Side-chain swaps in a nanobody against the FdxN element excision controlling factor protein

The surface this nanobody covers on its bacterial target, the FdxN element excision controlling factor protein, is mostly helical. One helical stretch presents a mix of polar, charged and hydrophobic side chains, and a second adds a glutamate, a lysine and a leucine. A few strand and loop residues complete the patch.

The target sequence is: MIKNNKMEKLERYRTCIKQLLTDYASLSPSDGEAETELVFDTDRDHYQVVYTGWKNRKPMYGCVLHLDIKGEKIWIQHDGTEIGIADELVKLGVPKSDIVLAFHEPLIRWYTGFAVG

The starting nanobody (VHH) sequence is: DVQLVESGGGLVQAGGSLRLSCAASGFTFSNFSMHWGRQAPGKGREWVSGIRSFRGTTYYADSVKGRFTISRDNAKNTLYLQMNNLKPEDTALYYCARPTLGSLKSYYWGQGTQVTVSS

Residues are numbered sequentially along each chain, with no antibody scheme. Every structure here is a computed model, and every statement about binding rests on a prediction for that interface, with nothing measured.

At the start, the binder's CDR1 loop places N31, F32, S33 and H35 against target Q19, D23, S26, L27 and L92. In CDR2, R52, F54 and Y59 meet target Y24, L27, I83 and E88. In CDR3, P99, L101, G102 and L104 cover target Q19, T22, A25, S26, T36 and L38. Each design below makes its swaps in the binder and is compared with the best design so far, from which it is built.

1. What does F54->A do in CDR2? Predicted affinity rises. The phenylalanine rests against target I83 and E88, whereas alanine hardly reaches either. Less contact does not by itself explain a gain, though a large nonpolar ring may be an awkward neighbor for a glutamate, which prefers to stay hydrated. A54 is carried forward.

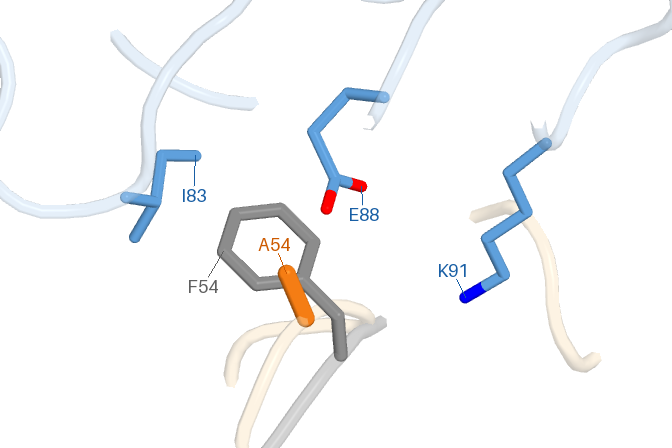
F54->A is shown beside target I83, E88 and K91, with the old side chain gray, the new one orange and the target's residues blue. In every panel, a dashed line is a polar contact in that particular model; the text follows the consensus of the predictions, so the two can differ.

2. How does S103->D, a new negative charge in CDR3, fare? Predicted affinity stays about the same. Serine and aspartate both just graze target T22 and L38, which suggests that this side chain is too loosely engaged for the charge to matter. The best design so far keeps S103.

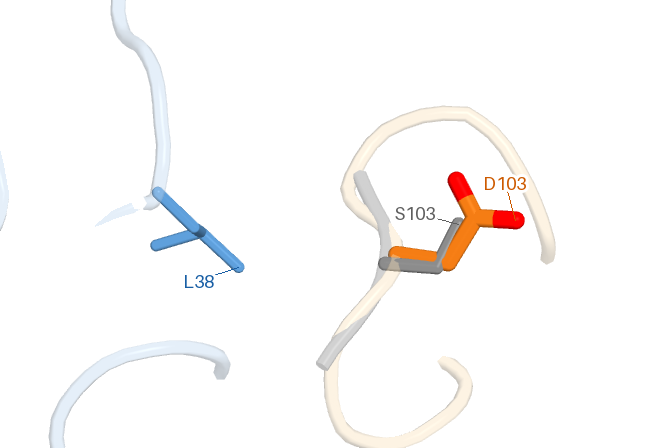
S103->D is shown with target L38.

3. What follows from N31->F in CDR1? The swap is computed to be unfavorable. Asparagine lies against target L92, and phenylalanine does the same without finding another partner. Pairing a ring with a leucine sounds reasonable, but this spot may be better suited to a small polar residue. N31 stays.

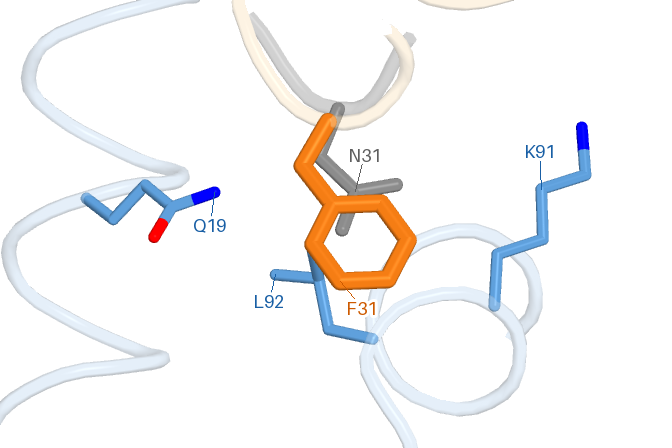
N31->F is shown near target Q19, K91 and L92.

4. And P99->R, near the start of CDR3? Predicted affinity falls. Both residues sit against target S26, so the contacts leave the reason open. Proline restricts the backbone and may help set the path of the loop, a job that a long, flexible arginine would do less well. P99 is retained.

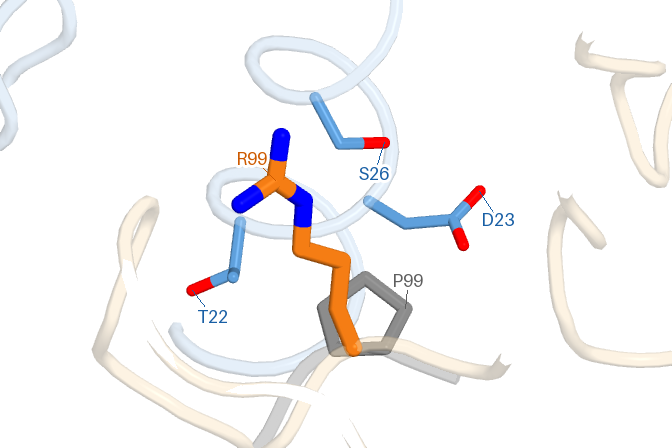
P99->R is shown with target T22, D23 and S26.

5. What happens when G50->V adds a side chain in CDR2? Predicted affinity falls sharply. Glycine makes only glancing contact with target L27, and with valine the nanobody can no longer be placed reliably on the target. A plausible reading is that a branched side chain has no room here, so even a residue with little contact can matter through its size. G50 stays.

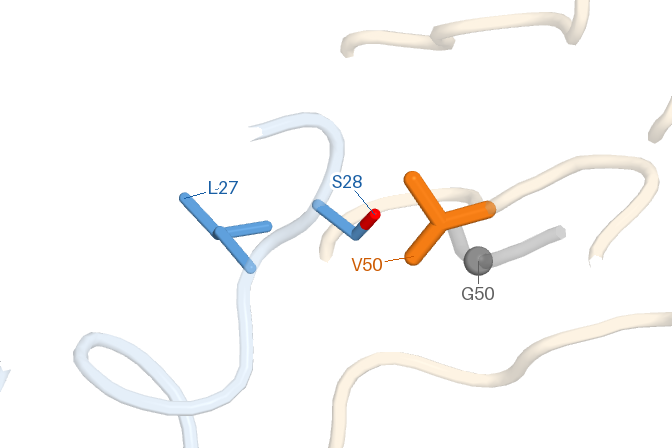
G50->V is shown next to target L27 and S28.

6. What comes of changing CDR2 and CDR3 together with R52->V + P99->Y? The pair is computed to be strongly unfavorable. Beforehand, R52 hydrogen-bonds to the backbone of target Y24 and lies along Y24 and L27, while P99 meets target S26. The variant has no trustworthy binding arrangement, so its contacts cannot be read, and the loss cannot be divided between the swaps. Neither is kept.

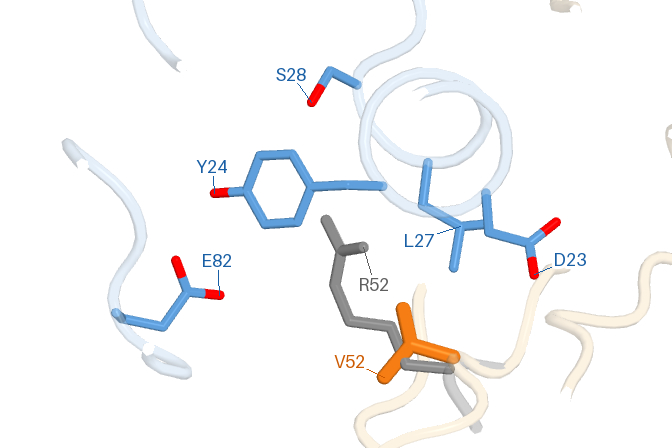
R52->V is shown near target D23, Y24, L27, S28 and E82, with the variant overlaid on the earlier design's pose.

7. Where does N31->F + L104->P lead? Predicted affinity falls steeply. N31 touches target L92, and L104 nestles among target A25, S26, T36 and L38, where helix meets strand. After the swaps, the placement of the binder is uncertain. Since N31->F alone costs less in design 3, the proline probably adds to the damage, perhaps by shortening the side chain or bending CDR3. Both swaps are dropped.

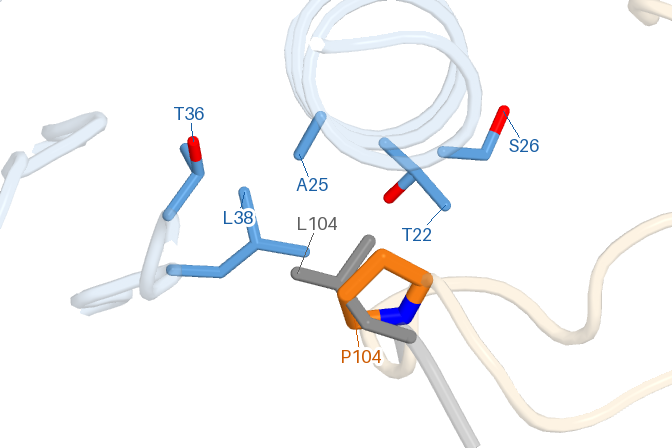
L104->P is shown among target T22, A25, S26, T36 and L38.

8. How does the interface respond to S33->W in CDR1? This swap is computed to be highly unfavorable. S33 sits close to the target helix, hydrogen-bonding through its own backbone to target D23 and touching target L27. The tryptophan variant yields no dependable model of the complex. Its large indole likely prevents the close approach that a backbone hydrogen bond requires. S33 remains.

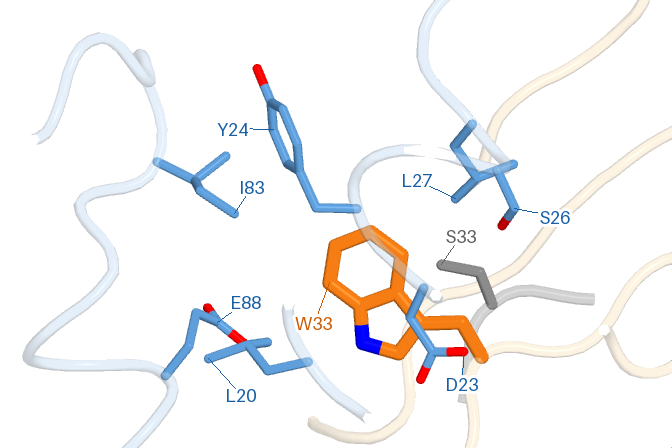
S33->W is shown with target residues including D23, Y24, S26 and L27.

9. What does R52->L do on its own? Predicted affinity falls a long way. Arginine offers both a hydrogen bond to the backbone of target Y24 and a long surface against Y24 and L27; with leucine, the prediction fails to settle on a convincing complex. Leucine is hydrophobic but its side chain cannot donate a hydrogen bond, so the position appears to need arginine's polar tip, its reach, or both. R52 stays.

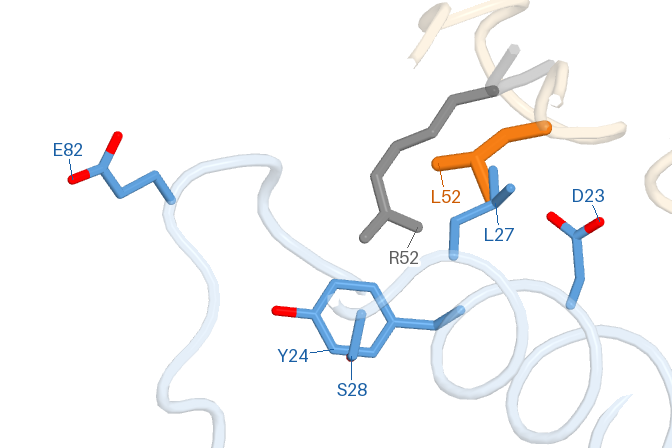
R52->L is shown beside target D23, Y24, L27, S28 and E82.

10. What about R52->L + Y59->M, both in CDR2? The combination is computed to be very unfavorable. In the best design so far, R52 bonds to the backbone of target Y24, and both R52 and Y59 lean on target L27. The variant cannot be positioned with confidence. Because R52->L alone is enough for such a loss, this says little about methionine at position 59. Neither swap is carried forward.

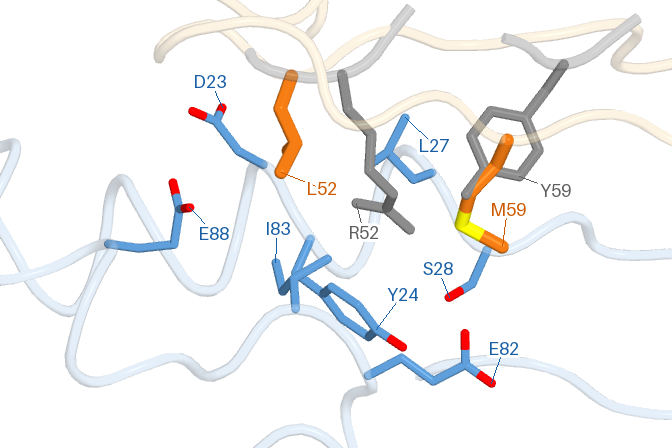
R52->L + Y59->M is shown with target residues including Y24, L27, S28 and E82.

11. What if S33->K puts a positive charge in CDR1? Predicted affinity falls heavily. A salt bridge to target D23 is easy to imagine, but no reliable complex emerges to replace the one in which serine's backbone bonds to D23 and the residue rests on target L27. Lysine and tryptophan differ chemically yet fare alike, which points to size as the likely problem. S33 is kept.

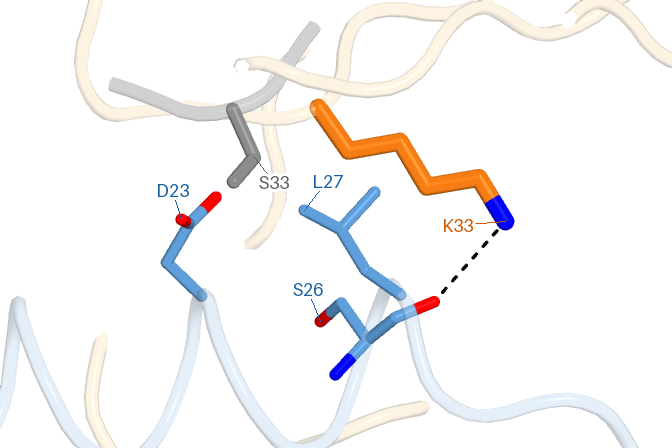
S33->K is shown near target D23, S26 and L27.

12. How does F32->W, one position earlier in CDR1, turn out? Predicted affinity rises. Phenylalanine lies against target Q19, and tryptophan keeps that contact while extending to target D23. These two target residues are about one helical turn apart, so the broader ring probably helps by covering more of the same helix face. W32 joins A54 in the best design so far.

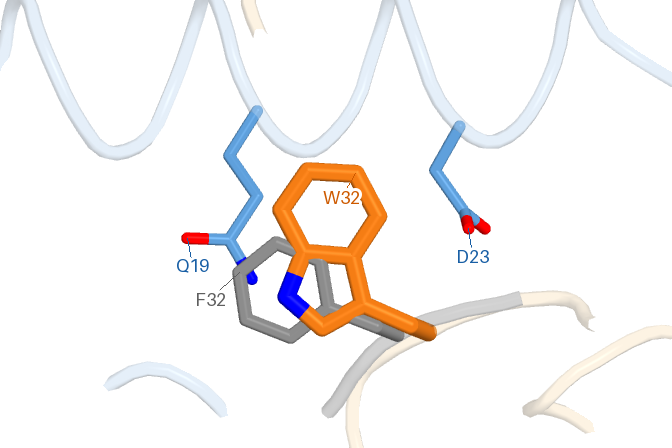
F32->W is shown with target Q19 and D23.

13. What is the effect of R52->L + L104->T? It is computed to be strongly unfavorable. The swaps remove the arginine that engages target Y24 and L27 and put a shorter, polar residue in place of the leucine among target A25, S26, T36 and L38. The resulting model is too uncertain to show new contacts. R52->L is already very costly in design 9, so threonine's share is unknown. Both swaps are set aside.

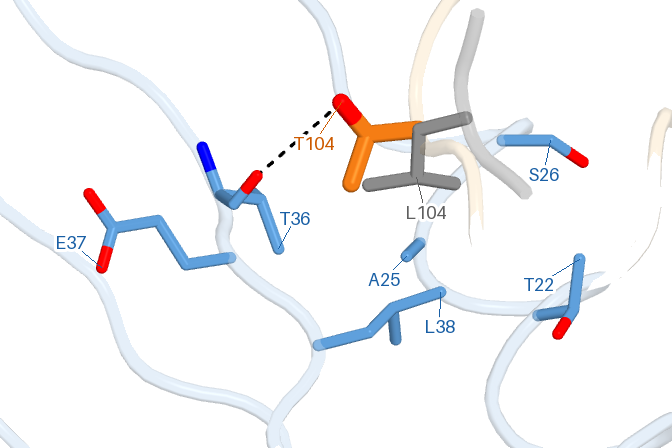
L104->T is shown among target T22, A25, S26, T36, E37 and L38.

14. What do N31->D + L101->I, in CDR1 and CDR3, do together? They are computed to be favorable. Aspartate touches target L92 as asparagine does, and isoleucine meets target K18 and Q19 just as leucine does in the best design so far. The unchanged partners do not explain the gain. The added charge or the different branching could contribute, but neither swap is tested alone. Both are carried forward.

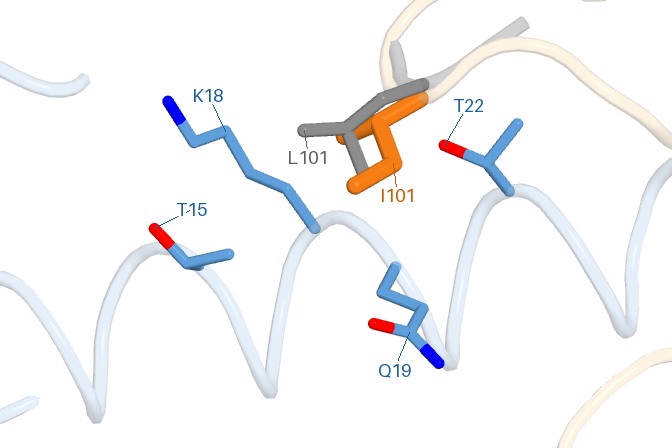
L101->I is shown beside target T15, K18, Q19 and T22.

15. How does R55->N + T100->H, in CDR2 and CDR3, compare? Predicted affinity falls sharply. R55 only brushes target E82 and I83, and asparagine keeps just the faint contact with I83. Position 100 skims target T22 either way. Elsewhere, however, binder R52 loses a hydrogen bond that it makes to the backbone of target L27 in the best design so far. That indirect change, or the loss of a positive charge near target E82, may account for the drop, though neither swap can be singled out. R55 and T100 stay.

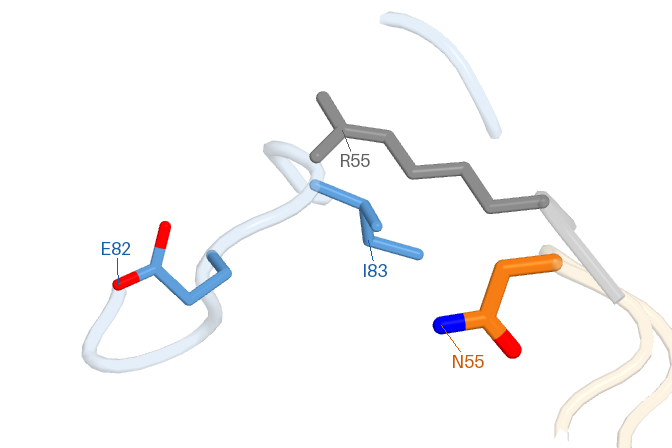
R55->N is shown with target E82 and I83.

16. What happens with D31->T in CDR1? Predicted affinity holds roughly level. Threonine keeps the contact with target L92 and adds a hydrogen bond to target Q19. A new hydrogen bond often just replaces one made with water, which may be why it brings no clear benefit. The result also suggests that a negative charge is not essential here. D31 is retained.

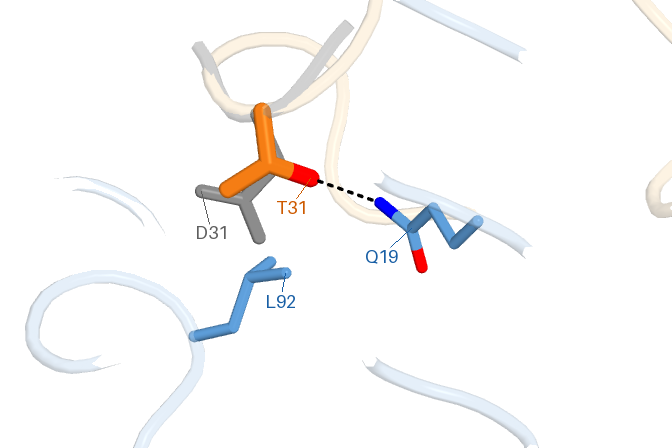
D31->T is shown near target Q19 and L92.

17. What does S103->D do now that the binder carries D31, W32 and I101? The swap is computed to be about neutral. As in design 2, either side chain makes only marginal contact with target T22 and L38. Getting the same answer in two backgrounds supports the view that this position accepts both small residues. S103 stays.

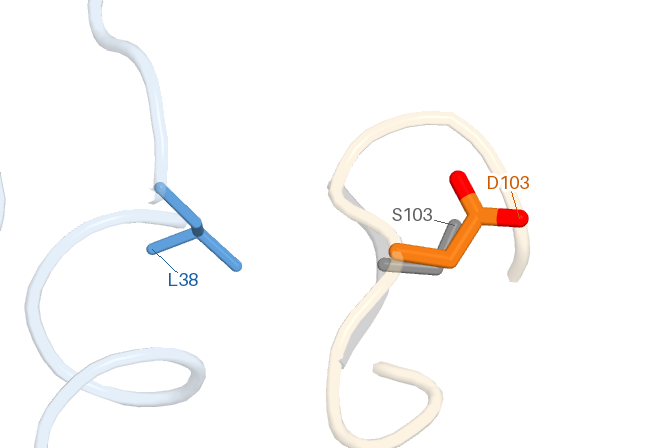
S103->D is shown beside target L38.

18. How does I101->Y in CDR3 play out? Predicted affinity falls by a wide margin. Tyrosine keeps isoleucine's contacts with target K18 and Q19 and also reaches target T15, so the contacts alone do not account for the loss. Leucine and isoleucine are both accommodated, and a longer, rigid ring may strain the way the loop sits on the helix. I101 is kept.

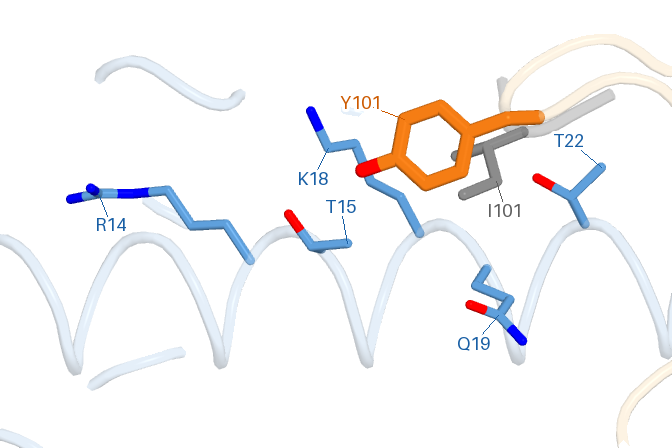
I101->Y is shown with target R14, T15, K18, Q19 and T22.

19. What results from W32->F + L104->P? The pair is computed to be highly unfavorable. Phenylalanine keeps target Q19 but gives up D23, while proline keeps target A25 and L38 but gives up S26 and T36. Binder S33 gains a hydrogen bond to target S26, which does not make up the difference. Both swaps probably contribute, since one reverses design 12 and the other thins the contact between CDR3 and the target, but their shares are not separated. Neither is adopted.

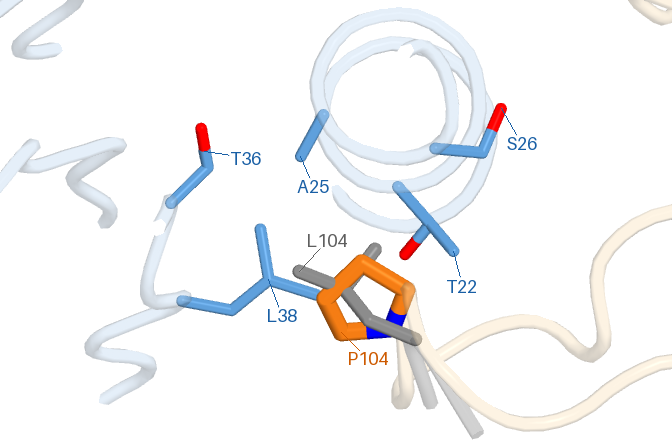
L104->P is shown near target T22, A25, S26, T36 and L38.

The best design overall is design 14, which differs from the start by N31->D + F32->W + F54->A + L101->I. Its predicted affinity is far higher than that of the starting nanobody, and its interface is modelled with moderate confidence.

Its sequence is: DVQLVESGGGLVQAGGSLRLSCAASGFTFSDWSMHWGRQAPGKGREWVSGIRSARGTTYYADSVKGRFTISRDNAKNTLYLQMNNLKPEDTALYYCARPTIGSLKSYYWGQGTQVTVSS

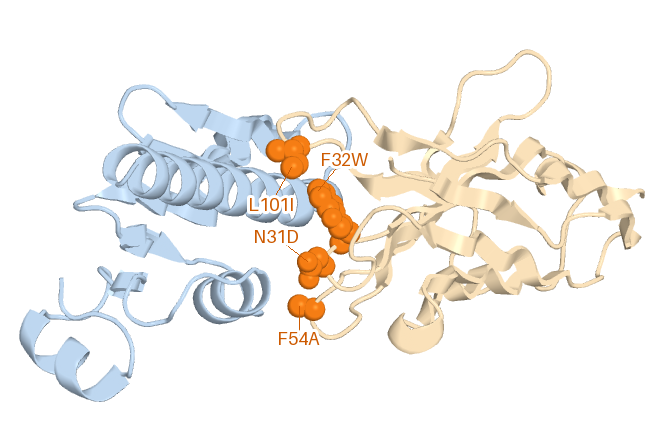
The whole final complex is shown with the target pale blue, the binder pale orange and the side chains that differ from the start as orange spheres.

So what does this target want from a binder? The predictions favor a close fit along the target helix from K18 to L27. In CDR1, that means a broad aromatic W32 across target Q19 and D23, and a small S33 hydrogen-bonding to D23. In CDR2, it means arginine at 52, bonding to the backbone of target Y24 and L27. In CDR3, it means proline at 99, an aliphatic residue at 101 and probably leucine at 104, reaching toward target T36 and L38, although 104 is never changed alone. Binder H35 and the backbone of G102 hydrogen-bond to target S26 and T22 respectively, and binder Y59 rests on target L27, but no design isolates their importance.

Around that core, the predictions favor alanine over phenylalanine at binder position 54 and accept small polar or acidic residues at 31 and 103. They disfavor large side chains at 33, valine in place of G50, aliphatic replacements for R52, arginine at 99, phenylalanine at 31 and tyrosine at 101, as well as R55->N + T100->H and the combinations containing proline at 104. On this surface, a side chain that touches more of the target does not necessarily raise predicted affinity, and its size and shape appear to matter at least as much.